# Nanobody design against a Nocardioides SnoaL-like domain-containing protein

Target sequence: MPRLPPVDRLDLDDLVHRYAVLVDQRAFTAVGELFTPDAELVLPDPPTSLRPTVEVRGRDAVIGALGRLTGFAATFHAVVGRVADADPGDPDRATGRVACEAHHVSVDEDGRARDLTWYLHYDDAYARIDDRWLIARRALSVDVIATGPVRKVRADG

Starting nanobody, numbered sequentially along the chain: EVQLQASGGGLVQPGGSLRLSCAASGILSKYFAMSWYRQAPGKQREVVATIFPLSITDYQDSVEGRFTISRDMAKNTVYLQMNSLKPEDTAVYFCNARLNSNPKISYWGQGTQVTVSS

The two are predicted to dock like this:
Amino acid sequence: MPRLPPVDRLDLDDLVHRYAVLVDQRAFTAVGELFTPDAELVLPDPPTSLRPTVEVRGRDAVIGALGRLTGFAATFHAVVGRVADADPGDPDRATGRVACEAHHVSVDEDGRARDLTWYLHYDDAYARIDDRWLIARRALSVDVIATGPVRKVRADG
Amino acid sequence: EVQLQASGGGLVQPGGSLRLSCAASGILSKYFAMSWYRQAPGKQREVVATIFPLSITDYQDSVEGRFTISRDMAKNTVYLQMNSLKPEDTAVYFCNARLNSNPKISYWGQGTQVTVSS
Repeated sequence: MPRLPPVDRLDLDDLVHRYAVLVDQRAFTAVGELFTPDAELVLPDPPTSLRPTVEVRGRDAVIGALGRLTGFAATFHAVVGRVADADPGDPDRATGRVACEAHHVSVDEDGRARDLTWYLHYDDAYARIDDRWLIARRALSVDVIATGPVRKVRADG
Repeated sequence: EVQLQASGGGLVQPGGSLRLSCAASGILSKYFAMSWYRQAPGKQREVVATIFPLSITDYQDSVEGRFTISRDMAKNTVYLQMNSLKPEDTAVYFCNARLNSNPKISYWGQGTQVTVSS
């Protein structure tokens, strides 16, 4: 696999981690700026499919889809691995694969909190536009769904 | 305000299937978690299955692999497909819609009886 220049690898690493940080901060407009204007986000459809099957196209639609995460009390996207590779025919394009634990905390009517964790991979296509690396396509595959109890959730007020 | 109406219960033999429906009289928010609960005689009400935003799902251990929760936003309806039914699945089944944010906003539907008898 061809290697990206070191600066591009650093910029793509920042892009991947910035997505996770901003989503969990609920900064969805800023998350949208990490995507190309015509970008695709392809989501799984559990329980029907753990593979990427639900297409979301365009920056505004991506913002709207990710905004649904406000239905959880909290989310936490832990990026646990990332690789990126150059496109051999285009220096302004790259691909990546990202391993992530996506935690979704819910609270029931009795105040009991649970963590619904997706162990997932992103298959990414990146494009450099105006000297900035952006996500052109992100396809999400869920490998494992785990659940567990949560003892406490910080109240932000 | 959302009003929920559960239906589809009935009498079925062990190994059979039923499909429960929970119709809403308002627009279900894409931010709502939707749950099925059940209550058997003399027992506490327990959660059976939940579907969260982005179709994230959670199941009680005893029903995982046999029951499937799904949501049709166009029909404003949540379903519980119940396969391989057992006598211990006998209960009144209730649907619930809630927001996990503060304040707690929660709506309950009327129950529907499921009876699994040999």

All structures and outcomes here are computed rather than measured, with each change in binding taken from how a structure prediction rates the variant's interface.

## Round 1: K30->Q/D58->E

The binder's K30, in CDR1, rests against the like-charged target R68. Its D58, in CDR2, forms a salt bridge with target R114 and contacts L116 and T147. Predicted binding under K30->Q/D58->E is impaired, and the starting design stays. The model cannot place this variant reliably, and neither swap can be blamed individually.

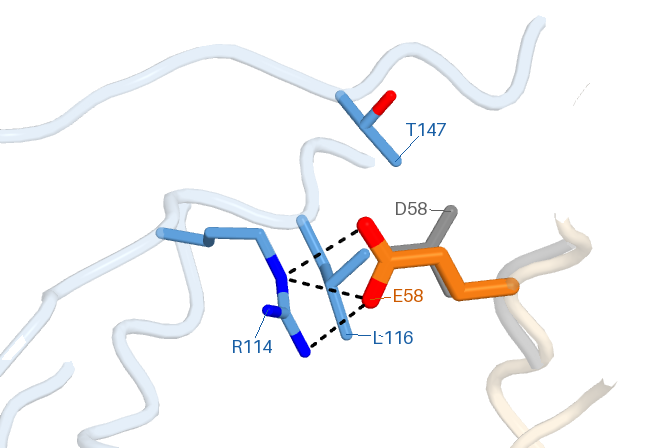
D58->E beside target R114, L116 and T147, with the old side chain gray, the new one orange and target residues blue. Throughout, dashed lines are the polar contacts of just the one model drawn; the text goes by what most predictions agree on, which may be fewer bonds.

## Round 2: P53->T

The binder's CDR2 residue P53 lies against target R68 and F72. The P53->T variant is expected to bind more tightly than the starting design and becomes the best design so far.

T53 keeps only the R68 contact, and the nanobody shifts. Binder F32 gains target G71 and F72, and binder S55 settles against target D45. Binder K30 and Y31 leave target R68, and binder N100 leaves target S106. The benefit may come from this repositioning more than from threonine itself.

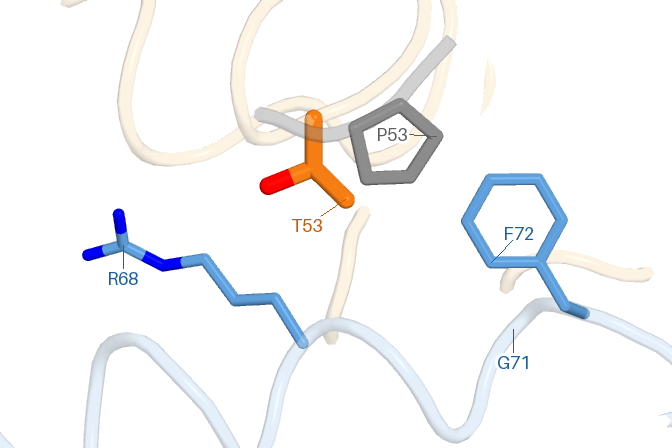
P53->T with target R68, G71 and F72.

## Round 3: F52->I

In CDR2, the binder's F52 contacts target F72, S106 and L116. Looking at F52->I, the predicted binding verdict is strongly unfavorable, so F52 stays. No dependable pose emerges, possibly because the smaller, branched isoleucine cannot fill the space of a flat aromatic ring.

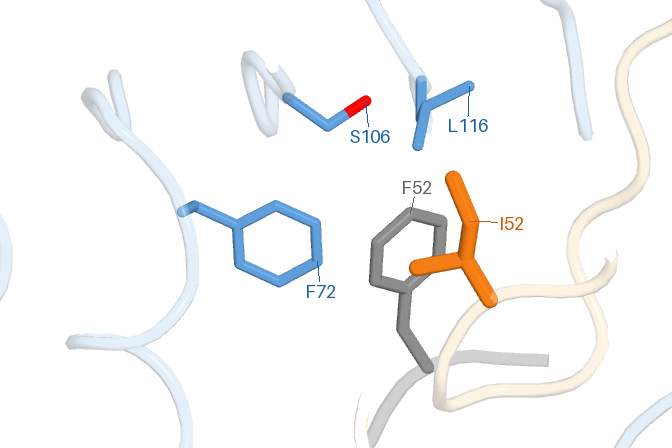
F52->I with target F72, S106 and L116.

## Round 4: S29->Q

The binder's S29, in CDR1, only grazes target R68. The short version for S29->Q: likely no change in predicted binding, and the swap is dropped. Glutamine is longer but makes equally marginal contact, suggesting a peripheral position.

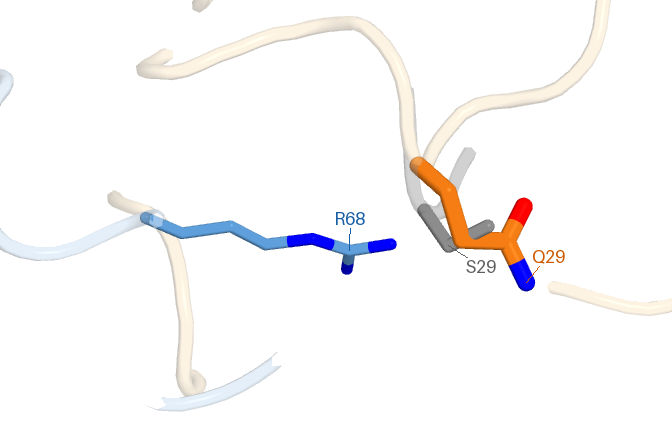
S29->Q with target R68.

## Round 5: Y31->I/I56->M

The binder's Y31, in CDR1, now lacks any stable target contact, while its I56, in CDR2, sits against target F72, H104, L116 and W118. Modelled binding under Y31->I/I56->M is improved, and both swaps carry forward.

I31 also makes no lasting contact, and M56 keeps all those partners except L116. Binder D58 gains a hydrogen bond to target T147. Binder T57 replaces T68 and S70 against target P47, and binder S55 leaves target P46. Flexible methionine may suit the aromatic cluster, but the two swaps cannot be credited separately.

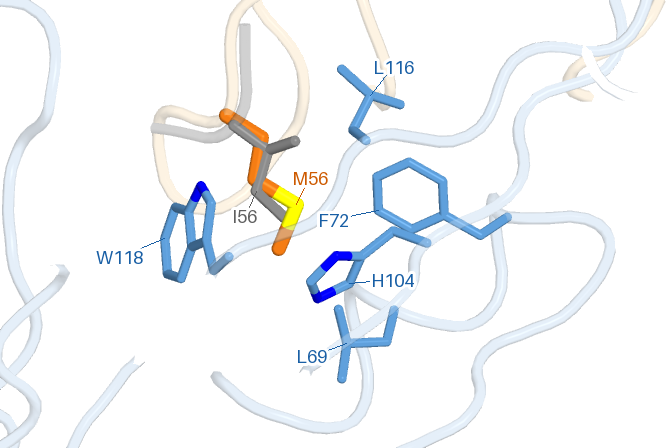
I56->M with target L69, F72, H104, L116 and W118.

## Round 6: T53->F

The binder's T53 touches only R68 on the target. The T53->F variant is predicted to bind far less tightly than the best design so far and is discarded.

F53 reaches target R68, L69 and F72, and binder I31 gains a backbone hydrogen bond to R68. However, binder L54 loses target L69, and binder S106 loses its backbone hydrogen bond to target E109. The bulky ring may crowd its neighbor off the target helix.

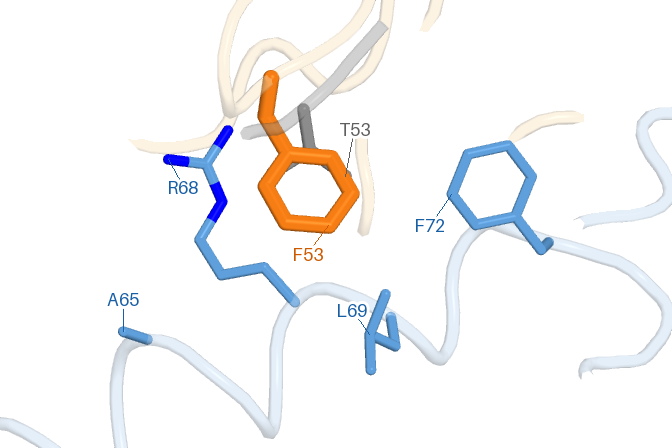
T53->F with target A65, R68, L69 and F72.

## Round 7: D58->Y

The binder's D58 now pairs with target R114, hydrogen-bonds to T147 and contacts L116. Looking at D58->Y, the computed binding verdict is strongly unfavorable, and aspartate stays. The pose becomes uncertain, plausibly because tyrosine removes the negative charge while adding considerable bulk.

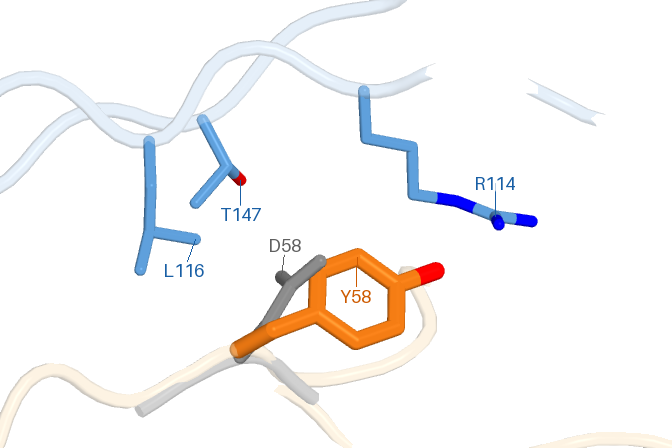
D58->Y with target R114, L116 and T147.

## Round 8: D58->H

Histidine replaces the same binder aspartate, the salt-bridge partner of target R114. The short version for D58->H: likely much worse binding in the prediction, so the swap is rejected. Again there is no reliable placement. Histidine can form hydrogen bonds, but its ring offers arginine no negative charge.

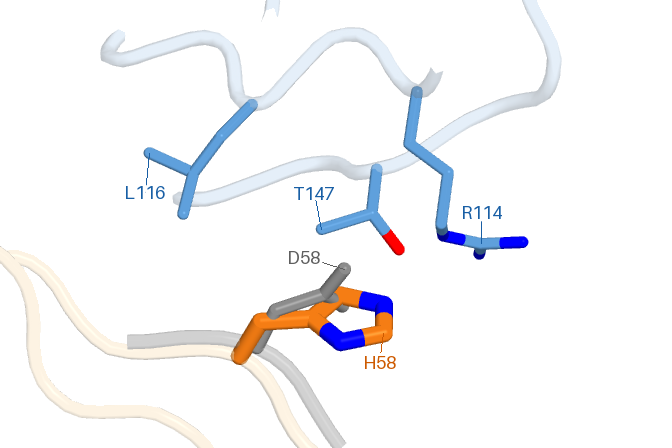
D58->H with target R114, L116 and T147.

## Round 9: D58->N

Asparagine keeps the shape of binder D58, between target R114, L116 and T147, but is neutral. Predicted binding under D58->N is impaired, and the swap is not kept.

N58 retains only packing against target T147. Binder M56 regains target L116, while the backbone hydrogen bond from binder S106 to target E109 disappears. With size nearly unchanged, the lost charge is the likeliest cause.

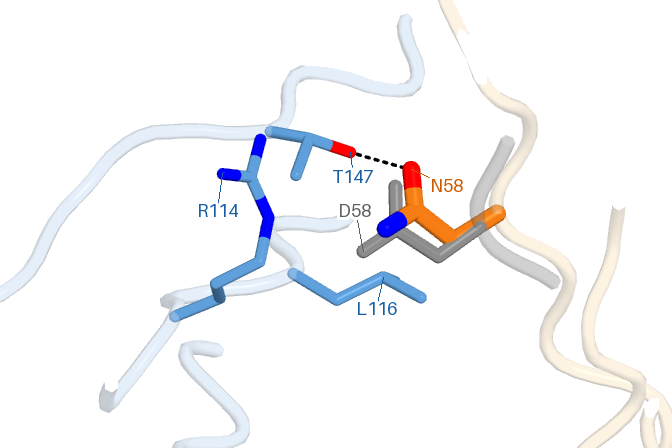
D58->N with target R114, L116 and T147.

## Round 10: D58->S

Serine puts a short hydroxyl side chain where binder D58 meets target R114 and T147. The D58->S variant is expected to bind less tightly than the best design so far, which stands.

S58 only brushes target L116 and T147. Binder M56 picks up target L116, and binder Y37 bonds to the backbone of target E109 as binder S106 loses its backbone bond to that residue. These adjustments apparently cannot replace the salt bridge.

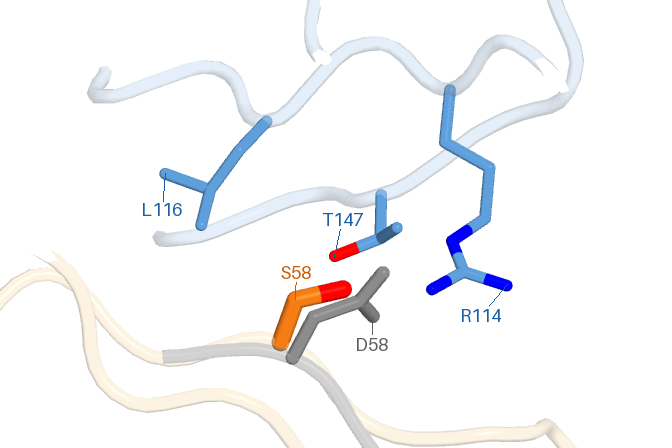
D58->S with target R114, L116 and T147.

## Round 11: D58->I

Isoleucine makes binder position 58 nonpolar, where aspartate contacts target R114, L116 and T147. Looking at D58->I, the modelled binding verdict is strongly unfavorable, and D58 remains.

I58 touches all three, but without a salt bridge or hydrogen bond. Binder M56 again gains target L116, and binder S106 loses its backbone bond to target E109. The series suggests that losing the charge is costly, and more so with a bulky or nonpolar replacement.

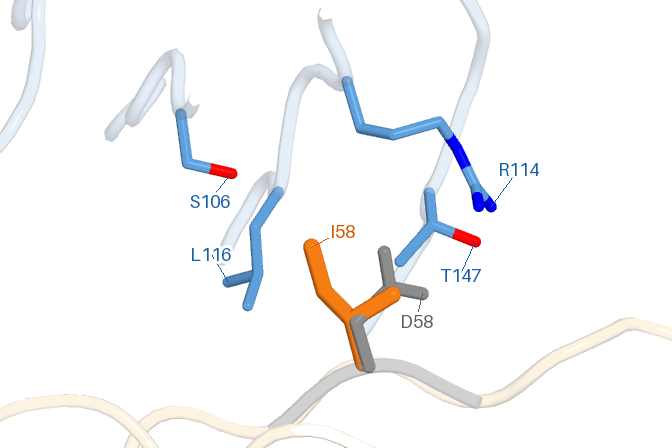
D58->I with target S106, R114, L116 and T147.

## Round 12: T53->P

This swap returns binder T53, which contacts target R68, to the original proline. The short version for T53->P: likely better predicted binding, making this the best design so far.

P53 touches target R68 and F72. Binder I31 gains a backbone hydrogen bond to target R68, binder M56 reaches target L116, and binder S70 meets target P47. Binder D58 loses L116 and its hydrogen bond to T147, and binder S106 loses its backbone bond to target E109.

The contacts do not clearly explain the gain. Threonine is preferred in round 2, so the choice seems to depend on the swaps since made at binder positions 31 and 56.

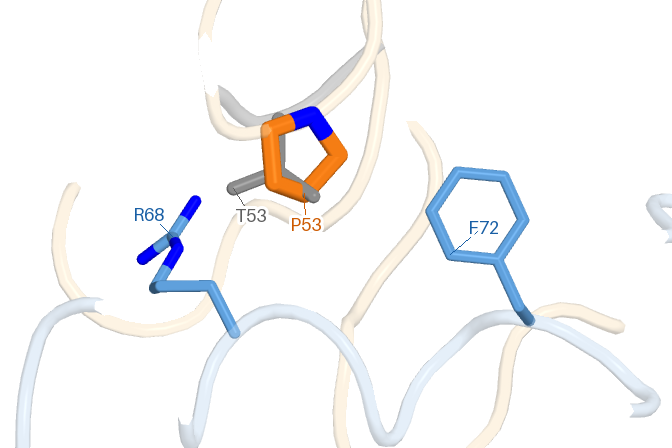
T53->P with target R68 and F72.

## Round 13: I51->M

The binder's I51, in CDR2, makes only glancing contact with target P47. Computed binding under I51->M is preserved, and isoleucine is retained. Methionine gains no firmer hold on P47, so this side chain probably contributes little directly.

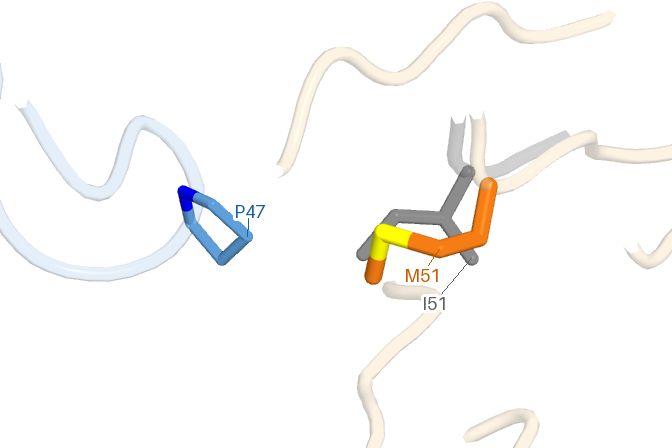
I51->M with target P47.

## Round 14: L54->W

The binder's L54, in CDR2, contacts only target L69. The L54->W variant is predicted to bind more tightly than the best design so far and takes its place.

W54 nestles among target L41, L43, A65, L66, L69, W118 and L140, and hydrogen-bonds to the A65 backbone. Binder D58 recovers its hydrogen bond to target T147, while binder S70 leaves target P47. The indole likely fills a hydrophobic pocket that leucine leaves largely empty, with its NH supplying a polar anchor.

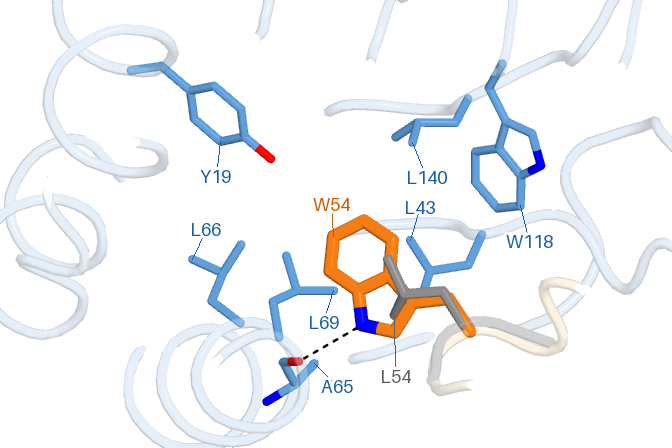
L54->W with target Y19, L43, A65, L66, L69, W118 and L140.

## Round 15: Y59->F

The binder's Y59, in CDR2, has minimal contact with target R114. Looking at Y59->F, the predicted binding verdict is neutral, and tyrosine stays. Phenylalanine skims R114 in the same way, so the hydroxyl appears unimportant.

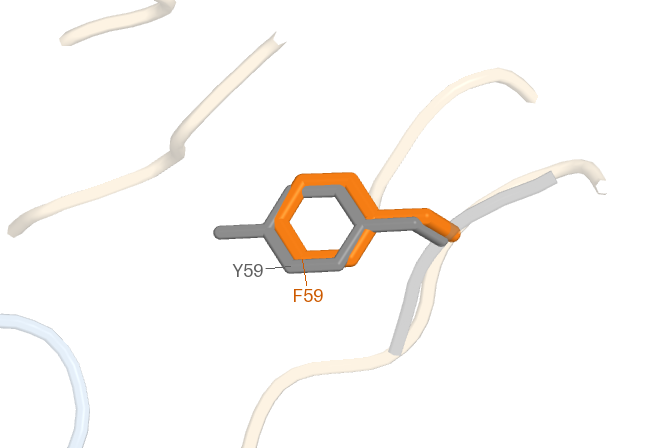
Y59->F, with no target residue close enough to be drawn.

## Final design

The best design overall comes from round 14 and carries Y31->I/L54->W/I56->M. Its modelled interface is confident, and it is predicted to bind far better than the starting nanobody.

Final sequence: EVQLQASGGGLVQPGGSLRLSCAASGILSKIFAMSWYRQAPGKQREVVATIFPWSMTDYQDSVEGRFTISRDMAKNTVYLQMNSLKPEDTAVYFCNARLNSNPKISYWGQGTQVTVSS

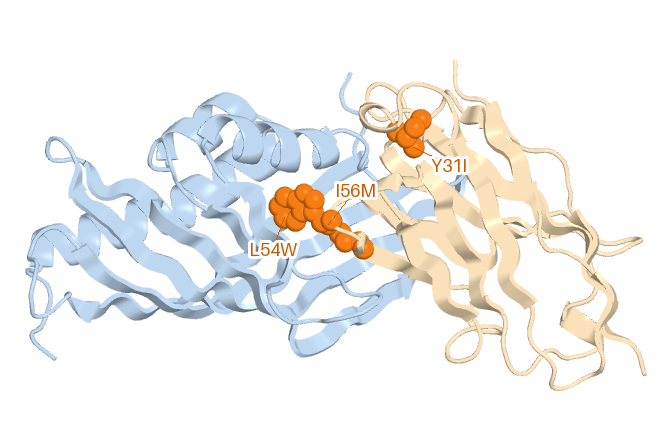
The final complex, with the target pale blue, the binder pale orange and side chains that differ from the start as orange spheres.

## What the target wants from a binder

The predictions favor an interface centered on CDR2. Binder position 54 suits tryptophan, filling the hydrophobic pocket around target L43, L69 and W118. Position 52 prefers phenylalanine to isoleucine against target F72 and L116. Methionine at 56 fits beside target F72, H104 and W118, though it is tested only together with I31. Position 58 favors aspartate facing target R114, and glutamate, tried only in a double swap, has no support. Position 53 suits a compact residue, proline or threonine depending on its surroundings.

The final model also places binder F32 against target G71 and F72, binder S55 at target D45, binder N100 along the helix near target G67, and binder Y37, R45 and S106 at the acidic E109 and D110 loop. None of these positions is varied.

The predictions argue against neutralizing binder position 58, putting a bulky ring at 53 or replacing the ring at 52 with isoleucine. The swaps tried at peripheral positions 29, 51 and 59 offer no predicted gain.